Designing a minibinder against the head-to-tail stopper of Caudoviricetes

How does a small helical protein hold on to a surface that is part oily and part polar? That is the problem posed by this site on the head-to-tail stopper of Caudoviricetes, the tailed phages. Its strands and loops set aromatic and aliphatic side chains among hydroxyls, histidines and charges. Covering the nonpolar ones releases water, but covering a polar group is costly unless it gets a new partner.

Here is the target: MLPSFADSTVLRVRPTWSRDARNNKVPDYGPAVPRVPLPGCHVEPGASLEVMGGVGDRFGGRDSVSIRWTVFAPPGVDVVATDAIELEDGVLYQVNGEPMRFKSPTGALSHVLFTLIDWK

And here is our 92-residue starting binder: GESLREILERLRAADPDSPEFDRLAEEIARERPGLITPESRADLKELIGDHPDFDFLVSIFANPKLSPAEIRSMLRFFAEERRKEEEERRRQ

Modelled complex:
Amino acid sequence: MLPSFADSTVLRVRPTWSRDARNNKVPDYGPAVPRVPLPGCHVEPGASLEVMGGVGDRFGGRDSVSIRWTVFAPPGVDVVATDAIELEDGVLYQVNGEPMRFKSPTGALSHVLFTLIDWK
Amino acid sequence: GESLREILERLRAADPDSPEFDRLAEEIARERPGLITPESRADLKELIGDHPDFDFLVSIFANPKLSPAEIRSMLRFFAEERRKEEEERRRQ
């Protein structure tokens, strides 16, 4: 397990968008797309989620979605659901849904929480 | 029944080394299965006292978008940050 207090820098990959032959928007996360360092993150191993919480399969199938990593980031970090994250292992992960942004009244517990799943 | 906030208010007031604390933690475990483990109970003991952001902690426990695993990770993170602050204070 990674040390829970390692001060980690993760790399945000904000895709560029183009259109394919069928006029669908397609994101590009390739090597030409900038990797933006996000310092001050705390990265922990994730836990498996059962996809079938009622009806909504987030991925349209019966496969379990495994949360690979949980990331705690400083408040105000610029990460959105369509971003990808490259970790220190050099592996690119998908951001799993919209990051949750928490503000506590004193600021002591303020942070942004998001999870990472394997690249499709 | 007693709301999750009411349970947390009582937990906040209880001596963390008392049987009352453990009993209230078990009530939380019944309301939100998976939320209380030996590890998260220990983290909660460090956090729940006179925390200035108690109402925010209540909102985390009540948040339907957060899984028990996510809440446990948040408690661990908050407890570790609090320990770091205490260590810095001791060095002054």

The binder faces the site with its fourth and fifth helices and the loop between them. All the structures here are generated by a model, and the binding effects are predicted from those interfaces rather than measured. Each step mutates the best design so far, which we call the baseline, and is compared with it.

1. We begin with E80->F in the binder's fifth helix, where the glutamate rests against target F5. Predicted affinity is essentially unchanged, so the baseline stays. The new ring touches target H42 as well as F5, but binder S73 loses its hydrogen bond to target E44, and binder M74 leaves target F72. The gain and the losses may simply cancel.

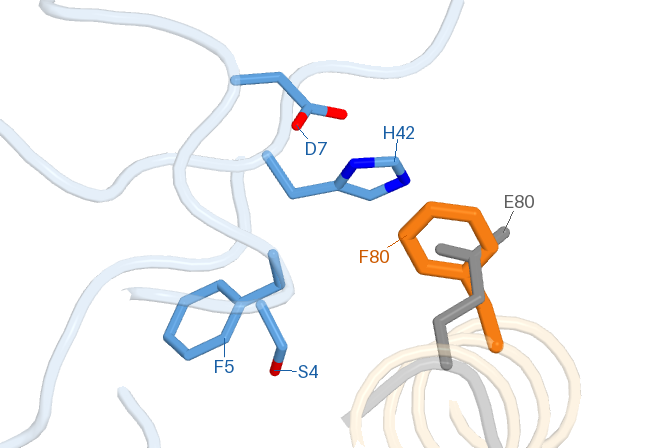
E80->F near target F5 and H42, with the old side chain in gray, the new one in orange and target residues in blue, as in all the close-ups. Here and below, any dashes link polar atoms that lie close in one sampled model; the text goes by what most predictions agree on, which may be fewer bonds.

2. Next comes L57->Q + K84->R. The leucine, in the fourth helix, touches target L109, and the lysine, in the fifth, touches target F5. Predicted affinity decreases, and we discard the pair. The model cannot place this variant reliably. Putting an amide against a leucine could be the cost, but we cannot separate the two mutations.

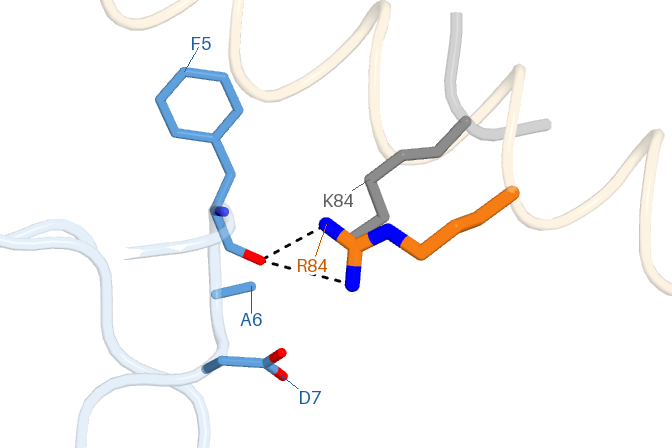
K84->R beside target F5, A6 and D7.

3. Now take F56->R + E81->L. F56, in the fourth helix, nestles among target F102, K103, S104 and L109, while E81, in the fifth, has no consistent partner. This variant is less likely to bind, by the model, and is dropped. Its position on the target is uncertain. A positive charge in the ring's largely nonpolar berth is a plausible cause, though this step alone cannot tell us.

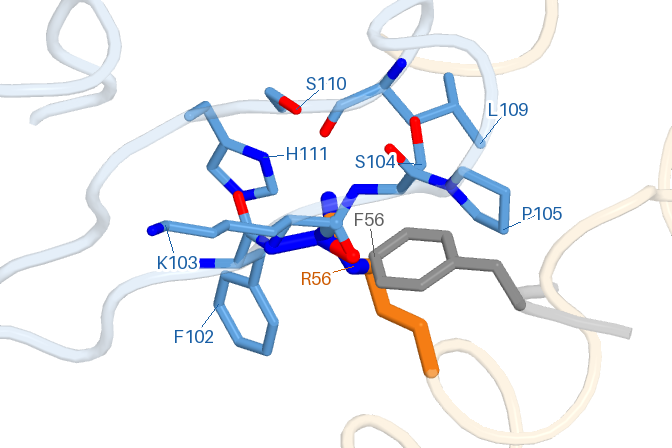
F56->R among target F102, K103, S104 and L109.

4. F56->D changes only that ring, the one lying between target F102 and L109. The mutation is predicted to destabilize the complex, so we keep phenylalanine. No dependable arrangement emerges. Aspartate is short and strongly hydrated, and it probably cannot replace the ring's broad nonpolar contact.

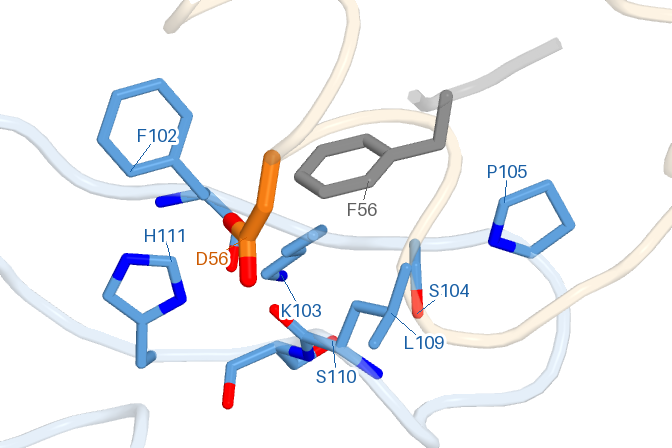
F56->D laid onto the baseline pose, with target F102, K103, S104 and L109.

5. We turn to L66->I + K84->R. L66 sits in the binder's connecting loop and leans on target M100 and F102, and K84 lies against target F5. Predicted affinity falls, and neither mutation is kept. Both look conservative, yet the model no longer settles on a binding geometry. Either could be responsible.

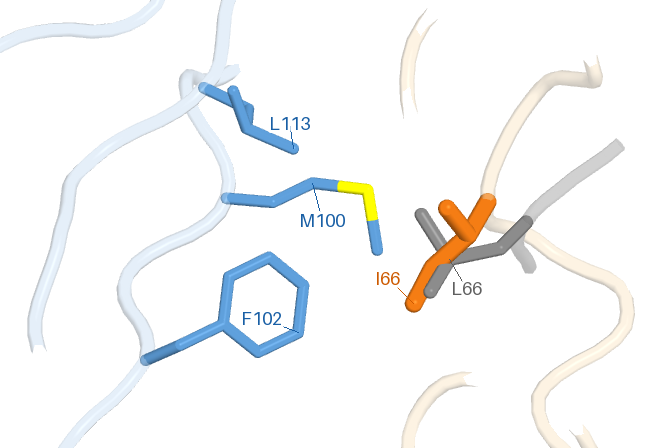
L66->I near target M100, F102 and L113.

6. With F78->L, we alter a fifth-helix residue that covers target L109 and H111. By the model, binding becomes less likely, and F78 stays. There is no trustworthy pose to inspect. Leucine is still hydrophobic, so the loss suggests that the ring's size or flat shape matters.

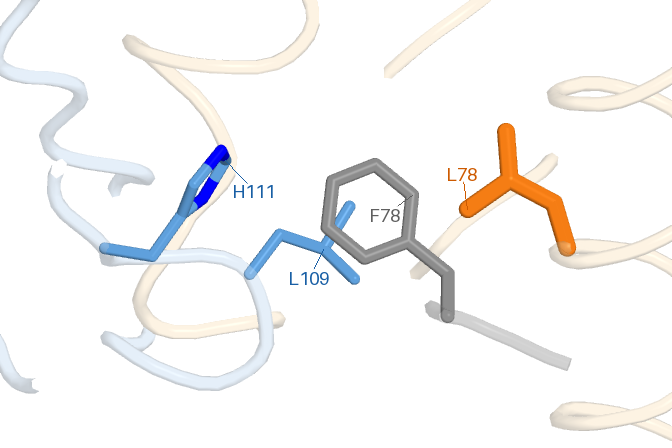
F78->L laid onto the baseline pose beside target L109 and H111.

7. F56->Y + F78->I changes both of these rings, which flank target L109. F56 also meets target F102 through S104, and F78 meets target H111. The pair is predicted to destabilize the complex and is set aside. The docking is again uncertain. The added hydroxyl may lack room, or isoleucine may cover too little, and we cannot say which.

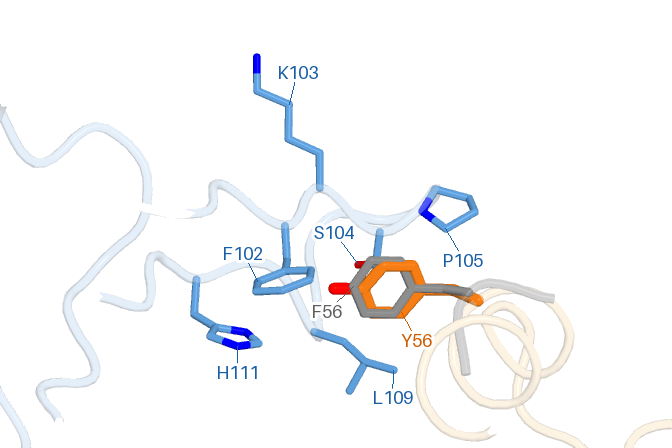
F56->Y among target F102, K103, S104 and L109.

8. Consider S73->D in the fifth helix. The serine hydrogen bonds to target E44 and touches target F72. Predicted affinity decreases, so the serine remains. The model offers no firm placement, but the chemistry suggests a reason: a hydrogen-bond donor has become a negative charge, facing another negative charge.

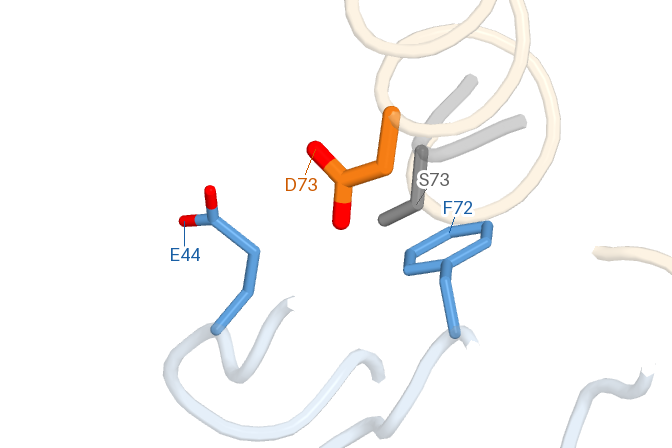
S73->D beside target E44 and F72.

9. Here L66->I comes alone, at the loop position that contacts target M100 and F102. The variant is less likely to bind, by the model, and we leave it behind. It has no well-defined pose. Isoleucine branches closer to the backbone, which may disturb the loop or its fit. This mutation could therefore account for step 5 without any effect from K84->R.

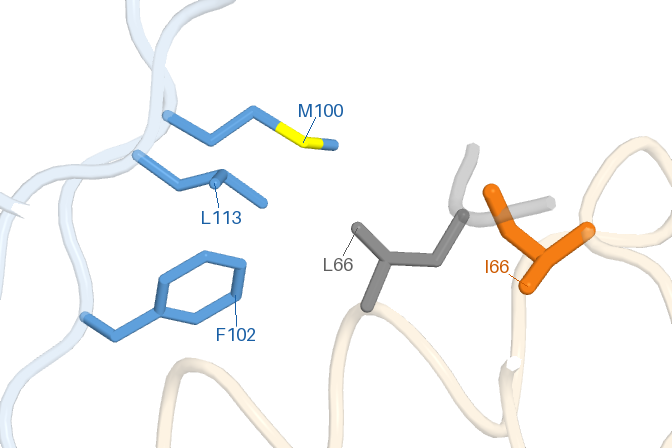
L66->I laid onto the baseline pose near target M100, F102 and L113.

10. We also try E81->L alone, replacing the fifth-helix glutamate that has no steady partner. Predicted affinity increases, and this becomes the baseline. L81 reaches target F5, as does binder F77 now, while binder D53 loses touch with target L109. An unpaired charge has apparently become useful nonpolar surface. Looking back, this points to F56->R as the trouble in step 3.

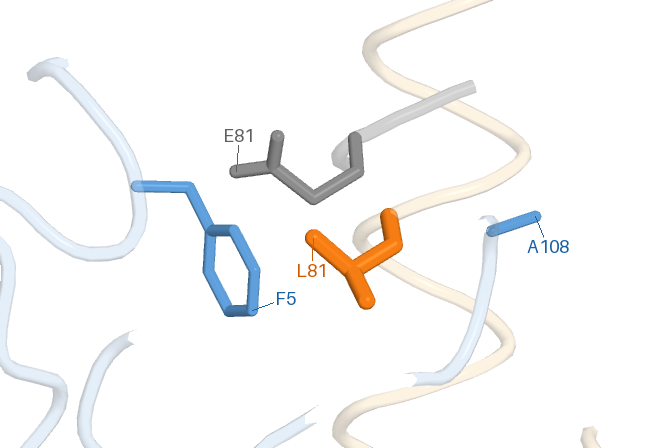
E81->L near target F5 and A108.

11. M74->Y acts in the middle of the interface, where the fifth-helix methionine lies across target F72, F102 and L113. It is predicted to destabilize the complex, and M74 stays. The tyrosine keeps F72 and L113 and hydrogen bonds to target H111, but gives up F102. Binder F77 and F78 both lose H111, and F78 also loses target L109. Despite fresh contacts from binder D53, F56 and E70, the rigid ring seems to displace more valuable packing than it adds.

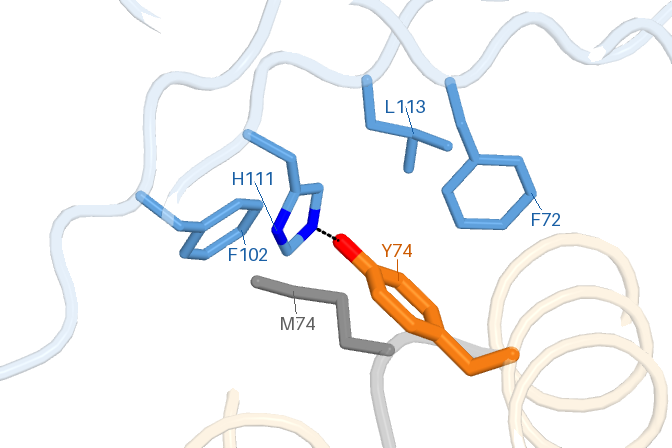
M74->Y among target F72, F102, H111 and L113.

12. E70->M + E80->M replaces two glutamates in the fifth helix. E70 only grazes target T115, and E80 rests on target F5. Predicted affinity increases sharply, and both mutations enter the baseline. M70 lies against target T70 and L113, and M80 against target H42. Binder R76 forms a salt bridge with target E44, while binder F77 leaves F5. Flexible, uncharged side chains probably extend the buried surface, though the credit here belongs to the pair.

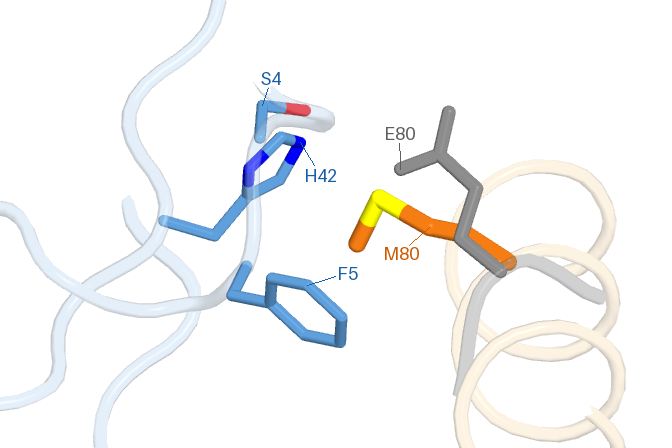
E80->M beside target S4, F5 and H42.

13. Now we make F56->V + F77->W. F56 occupies its berth by target F102 and L109, and F77, in the fifth helix, touches target H42, F72 and H111. This variant is far less likely to bind, by the model, and is rejected. No reliable complex is found. Valine may leave a gap and tryptophan may crowd its neighbors, but their effects are confounded.

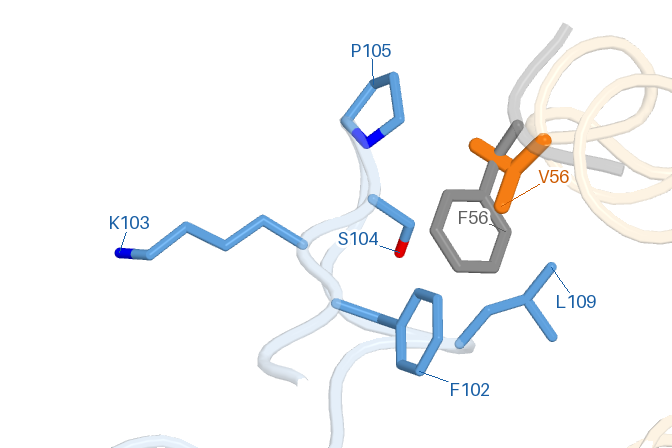
F56->V among target F102, K103, S104 and L109.

14. F77->H puts a different ring where phenylalanine meets target H42, F72 and H111. Predicted affinity decreases, so the baseline holds. The histidine hydrogen bonds to H42 and still touches F72, but no longer reaches H111. Binder S73 engages target E44 and F72, while binder R76 loses its salt bridge. The new hydrogen bonds apparently do not repay the lost packing and ion pair.

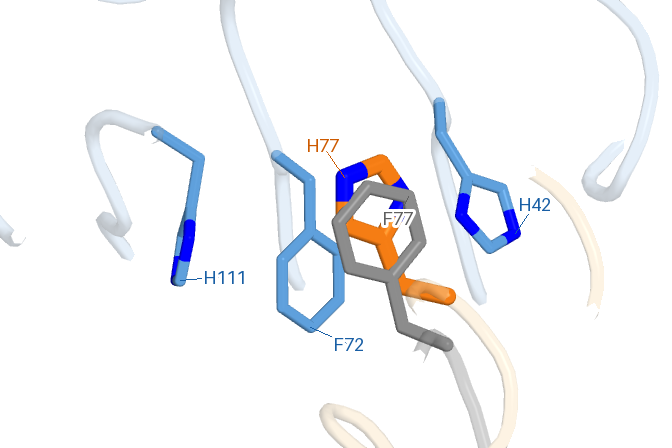
F77->H with target H42, F72 and H111.

15. F77->D places a carboxylate at that same spot among target H42, F72 and H111. The mutation is predicted to destabilize the complex severely, and we discard it. The model cannot dock it with any certainty. Together with the smaller penalty for histidine, this suggests that the position needs a ring, preferably a nonpolar one.

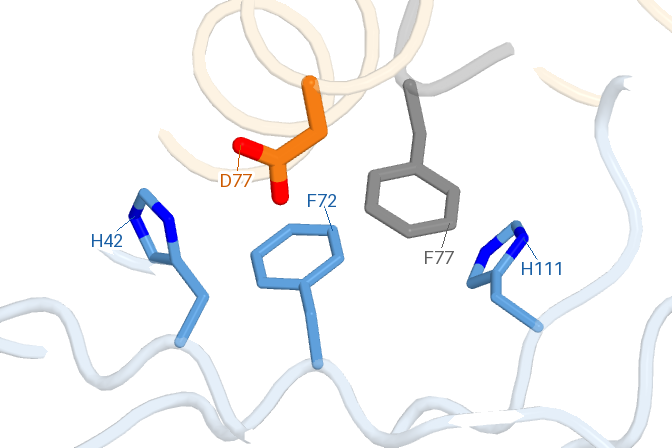
F77->D with target H42, F72 and H111.

16. In the fourth helix we make D53->E. The aspartate lies along target S104, P105 and T106, hydrogen bonding to S104 and to both the side chain and backbone of T106. Binding becomes more likely, by the model, and we have a new baseline. Glutamate keeps those hydrogen bonds and reaches target L109. Binder F56 gains target P105, while binder H51 and L57 leave L109. The extra methylene may let the carboxylate meet the loop more comfortably.

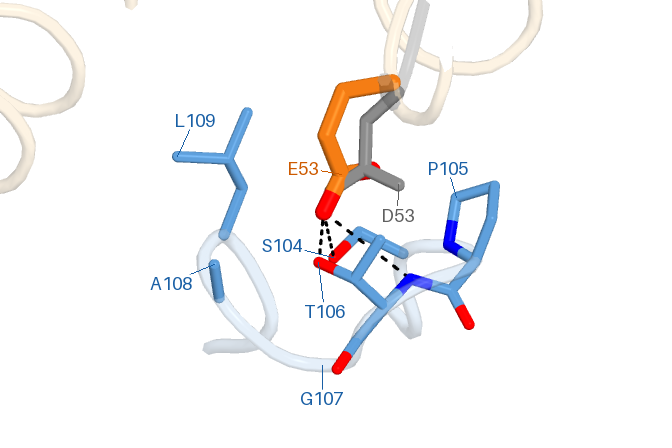
D53->E along the target loop from S104 to L109.

17. P52->F + F78->V changes a fourth-helix proline that touches target T106 and the ring that covers target L109 and H111. Predicted affinity drops steeply, and neither is kept. Both new residues retain those partners, but the binder shifts. Binder M74 trades target L113 for H111, and binder M80 loses target H42, although binder S73 and F77 pick up contacts. A too-small valine would fit with step 6, but replacing the proline may contribute as well.

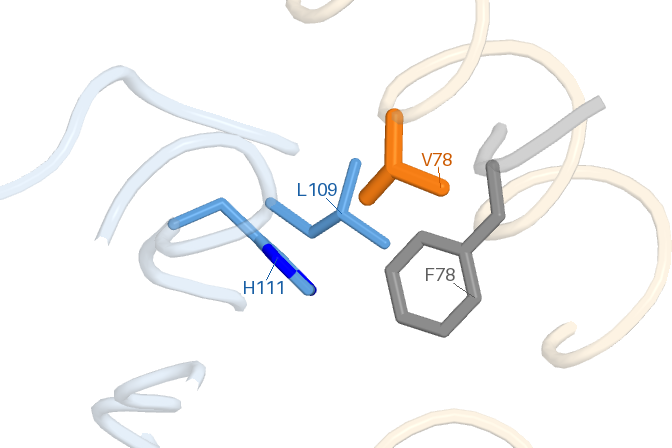
F78->V beside target L109 and H111.

18. M70->E restores the original glutamate where methionine touches target T70 and L113. The reversal is predicted to destabilize the complex, so M70 stays. The glutamate finds no lasting partner. This isolates one half of step 12 and supports a contribution from M70, probably through nonpolar contact, while leaving the share of M80 unknown.

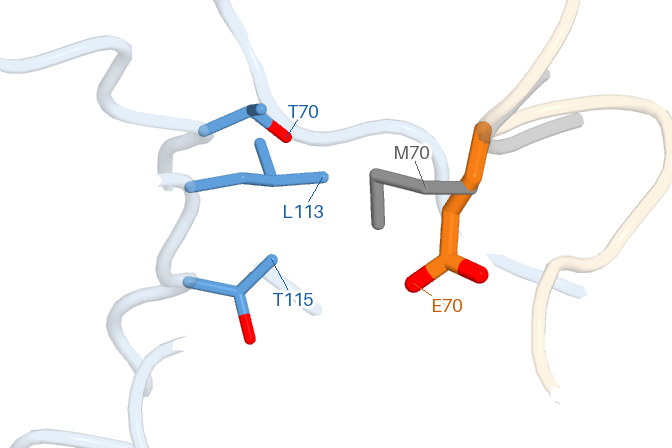
M70->E near target T70, L113 and T115.

The best design is the baseline from step 16. It carries D53->E + E70->M + E80->M + E81->L, and its predicted affinity is much higher than that of the start.

Its sequence is: GESLREILERLRAADPDSPEFDRLAEEIARERPGLITPESRADLKELIGDHPEFDFLVSIFANPKLSPAMIRSMLRFFAMLRRKEEEERRRQ

The model places this design with confidence. In that complex, binder M80 touches both F5 and H42 of the target, and binder L81 lies against target L109 rather than F5.

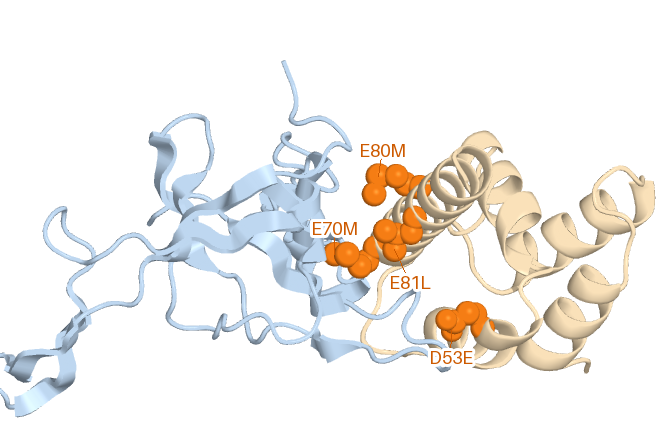
The final complex, with the target in pale blue, the binder in pale orange and the side chains that differ from the start as orange spheres.

So what does this target want? The predictions favor a hydrophobic center with a closely matched shape. On the binder, that means phenylalanine at 56 against target F102 and L109, at 77 against target H42, F72 and H111, and at 78 against target L109 and H111. They also favor leucine at binder 66, beside target M100 and F102, and flexible methionine at binder 74, across target F72, F102 and L113.

Around that center, the predictions favor methionine at binder 70 and leucine at 81 over glutamates without partners. Methionine at 80 belongs to the best design but is never tested alone. Charge is favored where it has partners, as binder E53 does in target S104 and T106.

The things to avoid, by the model, are a carboxylate at binder 56 or 77, an acid facing target E44, smaller substitutes for the central rings, and isoleucine at binder 66. A new hydrogen bond is also a poor predicted trade when it comes at the expense of the central packing.